# Fitting a minibinder to a MerR family transcriptional regulator

This site on a MerR family transcriptional regulator poses a problem of mixed chemistry. Its mostly helical surface sets tryptophan, phenylalanine and methionine beside charged side chains, so a binder has to meet oily and polar groups at once.

Target sequence: MLTVTQMAKHHNISRTTILYYERAGLLLPAYRSDNGYRWYGDKESKRLEVIMAYRSFGIPITDIMPLLDHQDDMTQESILRNQFNALENEIQRLRQQQNAIVMLLKQPTLLEQNMVTKARWVEIMKAAGLNEQDMQNWHKQFEKMEPDAHQEFLESLSIDAEEISEIRAWSKA

Starting minibinder, 77 residues: SAEEREAEREVERIRARMTPQQREVLGQVAERYGDRIAVALLGPLATKLGRDDLFPLFVRNMPAARRKIIRLYRAAQ

Predicted complex (target, then binder):
Amino acid sequence: MLTVTQMAKHHNISRTTILYYERAGLLLPAYRSDNGYRWYGDKESKRLEVIMAYRSFGIPITDIMPLLDHQDDMTQESILRNQFNALENEIQRLRQQQNAIVMLLKQPTLLEQNMVTKARWVEIMKAAGLNEQDMQNWHKQFEKMEPDAHQEFLESLSIDAEEISEIRAWSKA
Amino acid sequence: SAEEREAEREVERIRARMTPQQREVLGQVAERYGDRIAVALLGPLATKLGRDDLFPLFVRNMPAARRKIIRLYRAAQ
């Protein structure tokens, strides 16, 4: 049996975190002694580990109780899918922040990881079965319908300004 | 929004007309890269199917179009 302080040390978290989980209804002591101390056994320690695992995925406190008390695969899948989608949206937001910093530093090579270059883009289009005429037709349609977006897309491929101007010029022909 | 739902419906319709290879590449690209790249690939595929008219709808609704591509791709796995 462990006190709150021993429990916190054993799980490498603060006493405040354990008491927060109690206030949220997620974790209760096994019993309270007459002097008011909270006591935790193996069952409480195992439950805390599960709580900490879900928290490490970024799952909100309000979603953890359904995960702990329900072994329903459909409910668990829904909560986990929602968290996965939330994380994907955050990654996109953080990527936009990185792009802003790169523009300030004027060092686009910091983003080469996960960037799509011109060569990579051509590979993608060929893999989708698009030939050279298809690529030319696409540039013409892109320029006709969304000229500002066409400029922004070509910039995103790390194509220099002179080559972009040439591509856009023949896309208008 | 209603325009987002229209974009999703049109993604489903044109994806159904693609080859299995085109669907696979589109899904992989949408999962790996962001909204801009996913829509940039969707455009020429729609154009090849005679639906170049859809590109502005997809550009205005990039997150919805990308999410729909990913949903359909995962459902087919």

All structures and binding outcomes here are computed predictions, with no experimental measurement behind them. Each step makes one or more swaps in the binder, always starting from, and compared with, the best design so far.

## Step 1

Problem: Binder Asp35 has no stable target contact, and Gly43, also in helix 3, grazes target Trp138. What does p.Asp35Glu + p.Gly43Asp do?

Solution: The model rates the pair less likely to bind, so it is dropped. Asp43 rests against target Trp138, the binder shifts, and its Arg36 loses a salt bridge to target Glu152. Burying a carboxylate against the ring may be costly, though neither swap is tested alone.

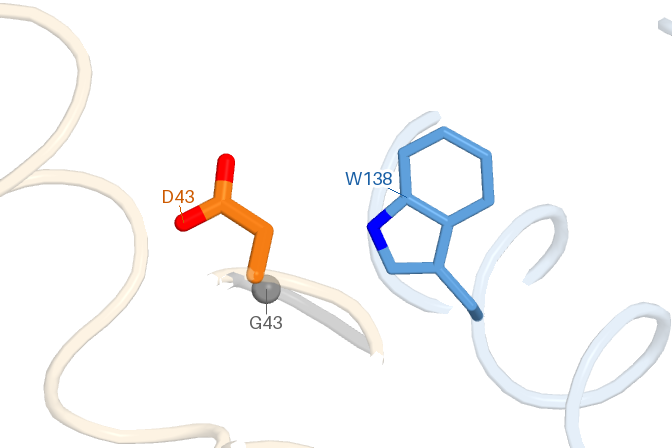
The p.Gly43Asp site, with the old binder overlaid on the new pose, shows the old residue in gray, the new in orange and target Trp138 in blue. Each close-up shows one of several predicted models, with close polar atoms joined by dashes; some don't hold up in repeat predictions, and the text doesn't count them.

## Step 2

Problem: Binder Pro44, in helix 3, nestles against target Met125, Leu130 and Trp138. How does p.Pro44Trp fare?

Solution: Binding becomes far less likely, by the model, and proline stays. No reliable pose emerges, plausibly because an indole is too large for this space.

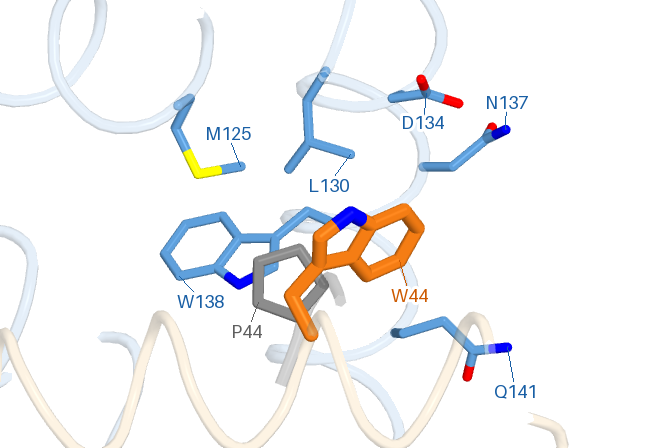
The swap p.Pro44Trp is shown among target Met125, Leu130, Asp134 and Trp138.

## Step 3

Problem: In helix 3, binder Leu41 touches target Trp121 and Ile124, while Pro44 meets target Met125, Leu130 and Trp138. What follows from p.Leu41Arg + p.Pro44Ile?

Solution: This variant is far less likely to bind, by the model, and is set aside. Its placement is uncertain. Charge in an oily patch, extra bulk at position 44, or both could be responsible.

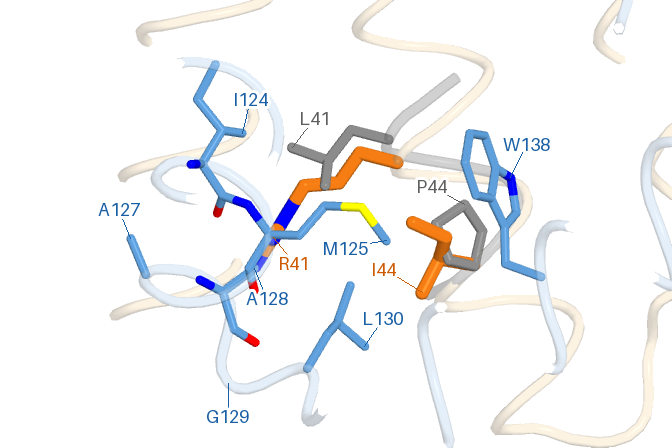
Overlaid on the earlier pose, p.Leu41Arg + p.Pro44Ile appears with target Ile124, Met125, Leu130 and Trp138.

## Step 4

Problem: Binder Asp35 lacks a lasting partner on the target. Does removing its charge with p.Asp35Gln matter?

Solution: The model finds binding about as likely as before, and aspartate remains. Gln35 finds no steady partner either, which may explain the indifference, although some contacts change elsewhere.

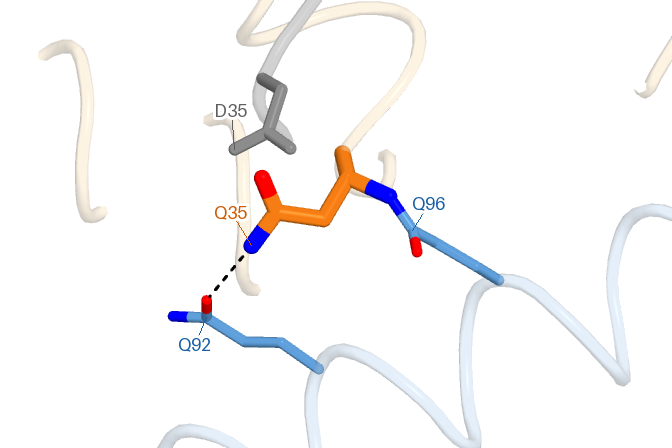
The swap p.Asp35Gln is drawn with target Gln92 and Gln96.

## Step 5

Problem: Binder Gly43 only brushes target Trp138. What is the effect of p.Gly43Thr?

Solution: The variant is more likely to bind, by the model, and becomes the best design so far. Thr43 hydrogen-bonds to target Trp138, and binder Val59 now reaches target Ala149. A small, neutral hydroxyl side chain probably suits the indole, whose NH can donate a hydrogen bond.

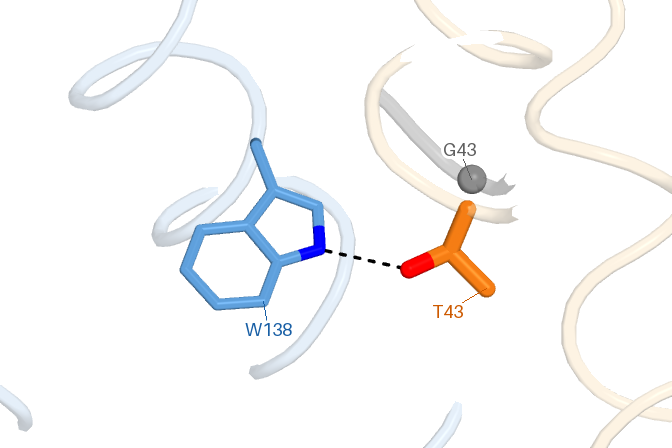
The swap p.Gly43Thr appears beside target Trp138.

## Step 6

Problem: Binder Asp35 has no regular contact, whereas Phe55, in helix 4, lies against target Trp138, Gln141, Phe142 and Met145. How does p.Asp35Tyr + p.Phe55Tyr compare?

Solution: The modelled likelihood of binding hardly moves, and neither swap is kept. Tyr35 remains unengaged and Tyr55 keeps the same neighbours, suggesting that its hydroxyl adds little.

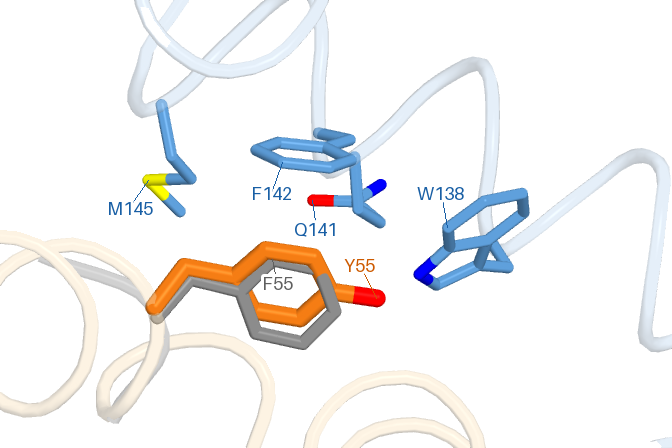
With the old binder overlaid on the new pose, p.Phe55Tyr is shown among target Trp138, Gln141, Phe142 and Met145.

## Step 7

Problem: Binder Gln21, in helix 2, hydrogen-bonds to the backbone of target Ala127. What happens with p.Gln21Arg?

Solution: By the model, the two designs are about equally likely to bind, so glutamine stays. Arg21 makes the same backbone bond, and either donor seems adequate.

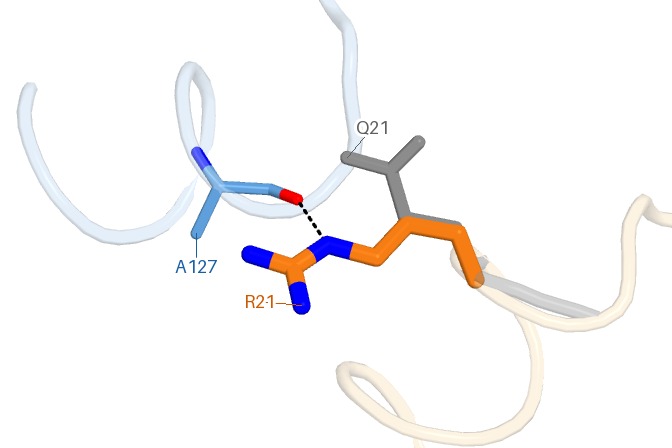
The swap p.Gln21Arg appears with target Ala127, the old binder overlaid on the new pose.

## Step 8

Problem: Binder Arg32, in helix 2, sits near the similarly charged target Arg120, and Lys48, in helix 3, forms a salt bridge with target Asp134. What does p.Arg32Pro + p.Lys48Asn bring?

Solution: The model judges binding far less likely, and the pair is discarded. It yields no dependable pose. Proline may disrupt the helix and asparagine cannot form the salt bridge, but their shares cannot be separated.

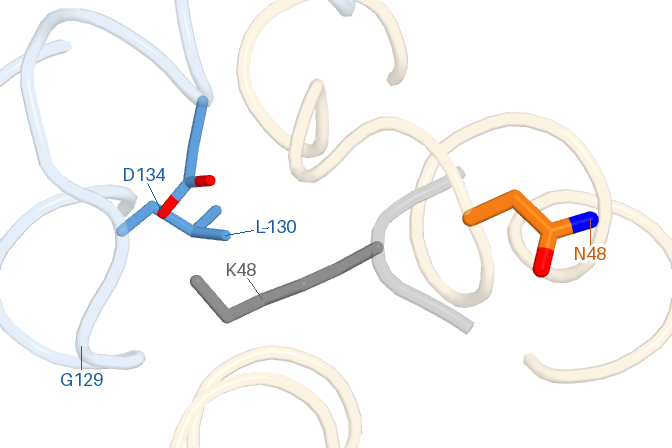
Placed on the earlier pose, p.Lys48Asn is shown with target Gly129, Leu130 and Asp134.

## Step 9

Problem: Binder Met62, in helix 5, makes no persistent target contact. How does p.Met62Ile perform?

Solution: Predicted binding is about as likely as before, and methionine is retained. Ile62 is equally detached, so the position appears peripheral.

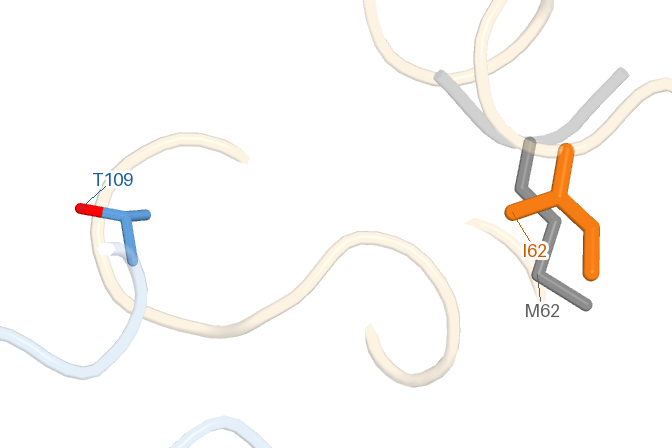
The swap p.Met62Ile is drawn with target Thr109.

## Step 10

Problem: Binder Val59, in helix 4, leans on target Glu146 and Ala149. What comes of p.Val59Ala?

Solution: Alanine leaves the design less likely to bind, by the model, so valine stays. Ala59 holds neither contact, and binder Pro56 parts from target Glu146. A lone methyl group is probably too short to reach.

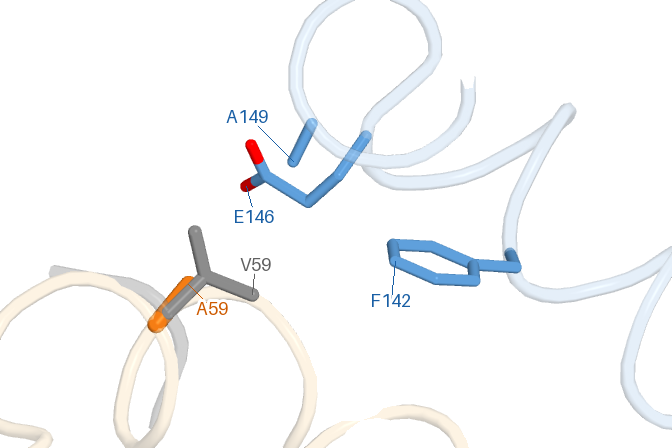
The swap p.Val59Ala appears with target Phe142, Glu146 and Ala149.

## Step 11

Problem: Binder Lys48 lies against target Asp134 and pairs with its charge. What does p.Lys48Tyr do?

Solution: Binding is less likely in the model, and the swap is dropped. Tyr48 touches target Leu130 and Asp134 but forms no salt bridge. The added packing apparently cannot replace the positive charge.

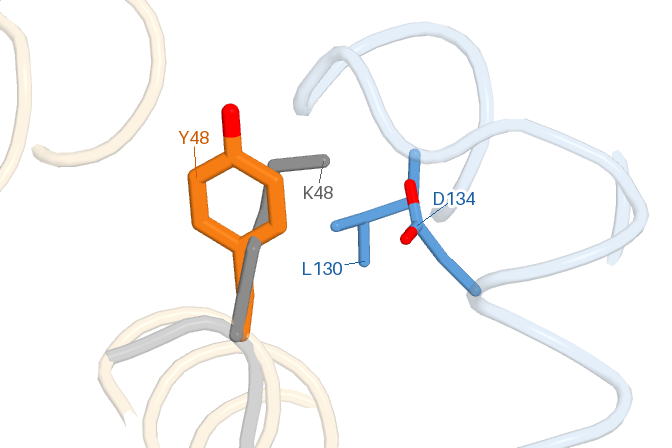
With the old binder overlaid on the new pose, p.Lys48Tyr is shown beside target Leu130 and Asp134.

## Step 12

Problem: In helix 4, binder Asp52 touches target Gln141, and Phe55 meets target Trp138, Gln141, Phe142 and Met145. How does p.Asp52Thr + p.Phe55Met fare?

Solution: Together the swaps make binding more likely, by the model, and both carry forward. Thr52 keeps target Gln141, Met55 keeps the ring's partners except Trp138, and binder Arg60 gains a salt bridge to target Glu146. Binder Pro56 and Val59 lose some packing. A flexible side chain and less negative charge may help the helix settle, but neither swap can be credited alone.

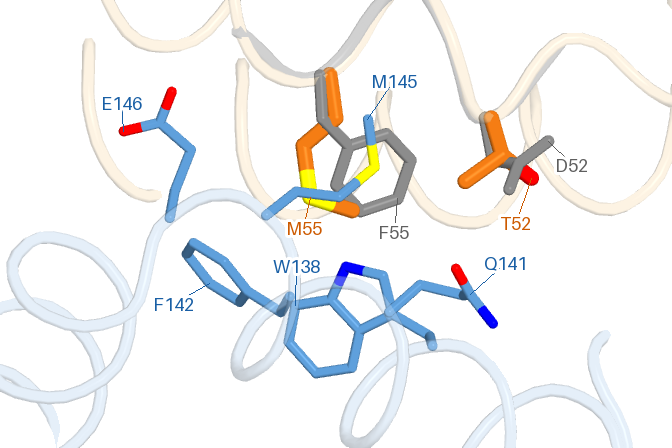
The pair p.Asp52Thr + p.Phe55Met appears with target Trp138, Gln141, Phe142, Met145 and Glu146, the old binder overlaid on the new pose.

## Step 13

Problem: Binder Asp53, in helix 4, makes only glancing contact with target Met145. What follows from p.Asp53Phe?

Solution: The model makes this variant far less likely to bind, and aspartate stays. The binder cannot be placed with confidence, a result that the faint original contact does not explain.

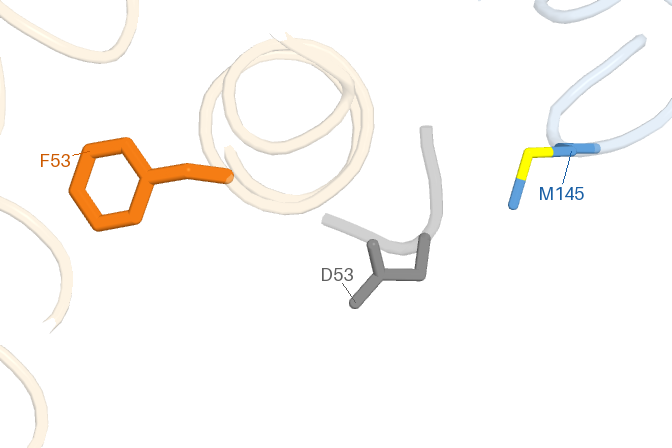
Overlaid on the earlier pose, p.Asp53Phe is shown with target Met145.

## Step 14

Problem: Binder Val25, in helix 2, rests on target Ala127 and Ala128, while Lys48 pairs with target Asp134. What is the effect of p.Val25Tyr + p.Lys48Tyr?

Solution: The result is less likely to bind, by the model, and is not kept. Tyr25 adds target Ile124 and Tyr48 adds target Leu130, but the salt bridge and binder Gln21's hydrogen bond disappear. Since p.Lys48Tyr is unfavorable alone, Tyr25's part is unclear.

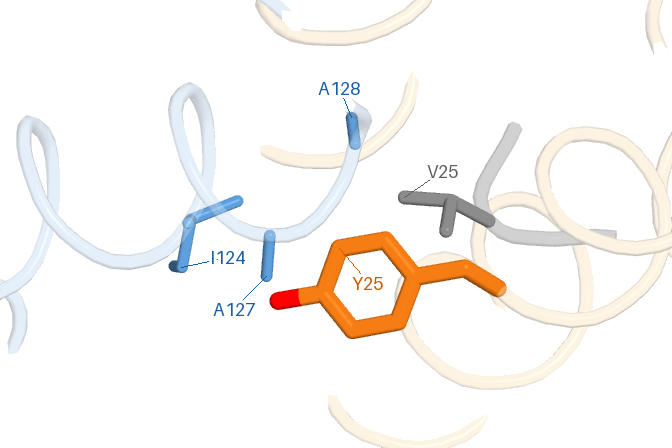
The swap p.Val25Tyr is drawn with target Ile124, Ala127 and Ala128.

## Step 15

Problem: Binder Arg32 now skims target Gln113 and Asn114. What happens with p.Arg32Phe?

Solution: Predicted binding becomes far less likely, so arginine remains. No trustworthy pose results, and arginine's light contacts do not say why. The position may need a polar side chain, which would also fit step 8.

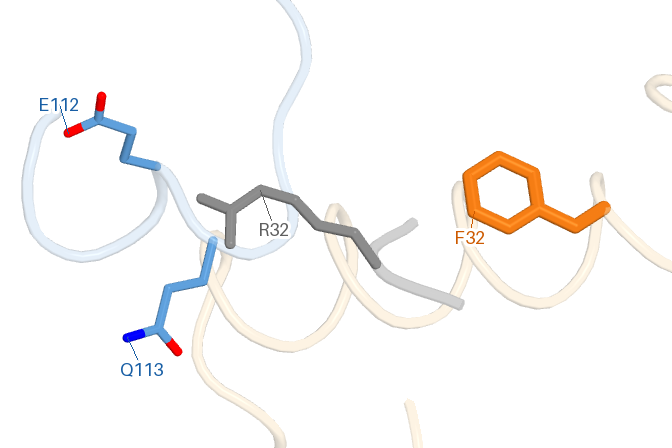
Placed on the earlier pose, p.Arg32Phe appears with target Glu112 and Gln113.

## Step 16

Problem: In helix 3, binder Arg36 lies against target Phe153, and Pro44 against target Leu130 and Trp138. How does p.Arg36Trp + p.Pro44Tyr compare?

Solution: By the model, the pair is far less likely to bind, and it is discarded. Trp36 spreads over target Phe142, Ala149, Glu152 and Phe153. Tyr44 adds target Trp121, Met125, Asp134 and Met135, hydrogen-bonding to the backbone of the last. These richer contacts do not explain the loss, though crowding at position 44 would agree with step 2.

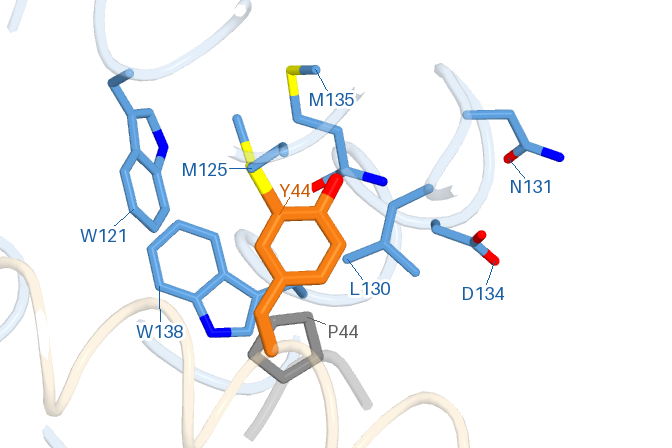
The swap p.Pro44Tyr is shown among target Trp121, Met125, Leu130, Asp134, Met135 and Trp138.

## Step 17

Problem: Binder Pro44 still touches target Leu130 and Trp138. What does p.Pro44Ala bring?

Solution: The model finds this design more likely to bind, making it the best design so far. Ala44 touches only target Trp138, while binder Ala40 gains that ring and binder Lys48 gains target Leu130. A small residue that favors helices probably lets its neighbours sit closer.

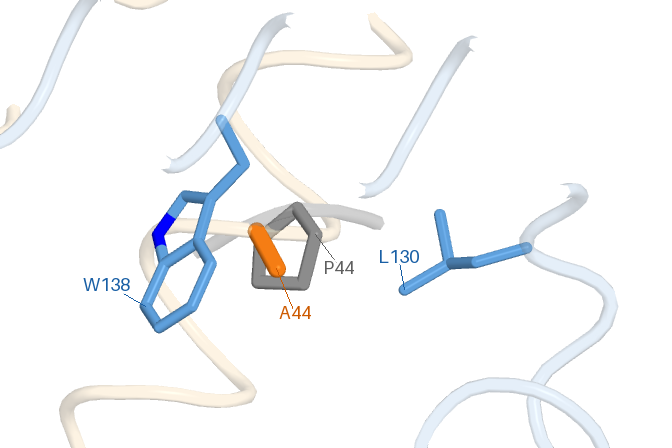
The swap p.Pro44Ala appears with target Leu130 and Trp138.

## Step 18

Problem: Binder Tyr33, in a loop, touches target Val116 and Ile124 and hydrogen-bonds to target Arg120. Binder Ala44 meets target Trp138. What comes of p.Tyr33Phe + p.Ala44Ile?

Solution: Binding is less likely, by the model, and neither swap is kept. Phe33 packs more widely but loses the hydrogen bond, and Ile44 adds target Met125, Leu130 and Met135. The missing hydroxyl, renewed bulk at position 44, or both may be the cause.

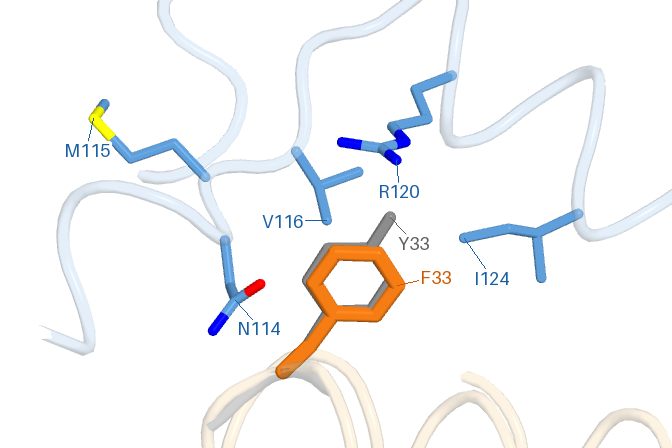
With the old binder overlaid on the new pose, p.Tyr33Phe is shown among target Asn114, Val116, Arg120 and Ile124.

## What this target wants from a binder

The best design overall comes from step 17 and carries p.Gly43Thr + p.Pro44Ala + p.Asp52Thr + p.Phe55Met. By the model, it is far more likely to bind than the start, and its interface is predicted with confidence.

Final sequence: SAEEREAEREVERIRARMTPQQREVLGQVAERYGDRIAVALLTALATKLGRTDLMPLFVRNMPAARRKIIRLYRAAQ

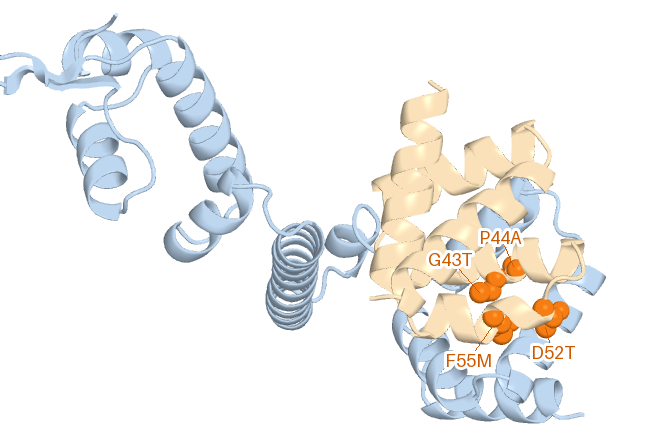
The final complex shows the target in pale blue and the binder in pale orange, with side chains that differ from the start as orange spheres.

The predictions favor a compact hydrophobic face on helix 3. Binder Ile37, Ala40, Leu41, Ala44 and Leu45 cover the patch around target Trp121, Leu130, Trp138 and Phe153. Position 44 does best small, and position 43 with a small, neutral hydrogen-bonding partner for target Trp138.

On one flank, binder Val25, Val29 and Tyr33 cover target Val116, Ile124, Ala127 and Ala128, with hydrogen bonds from Tyr33 and a donor at position 21. On the other, the model prefers binder Thr52 and Met55 as a pair, and valine over alanine at 59. Binder Arg36, Lys48 and Arg60 pair with target Glu152, Asp134 and Glu146 respectively, and the evidence for a positive charge is clearest at 48.

The tested swaps at binder positions 35 and 62 offer no predicted gain. The predictions disfavor bulk at 44, losing lysine at 48, phenylalanine at 32 or 53 and, less certainly, charge at 41 or 43. They favor side chains that fit the available space over those that simply touch more of the target.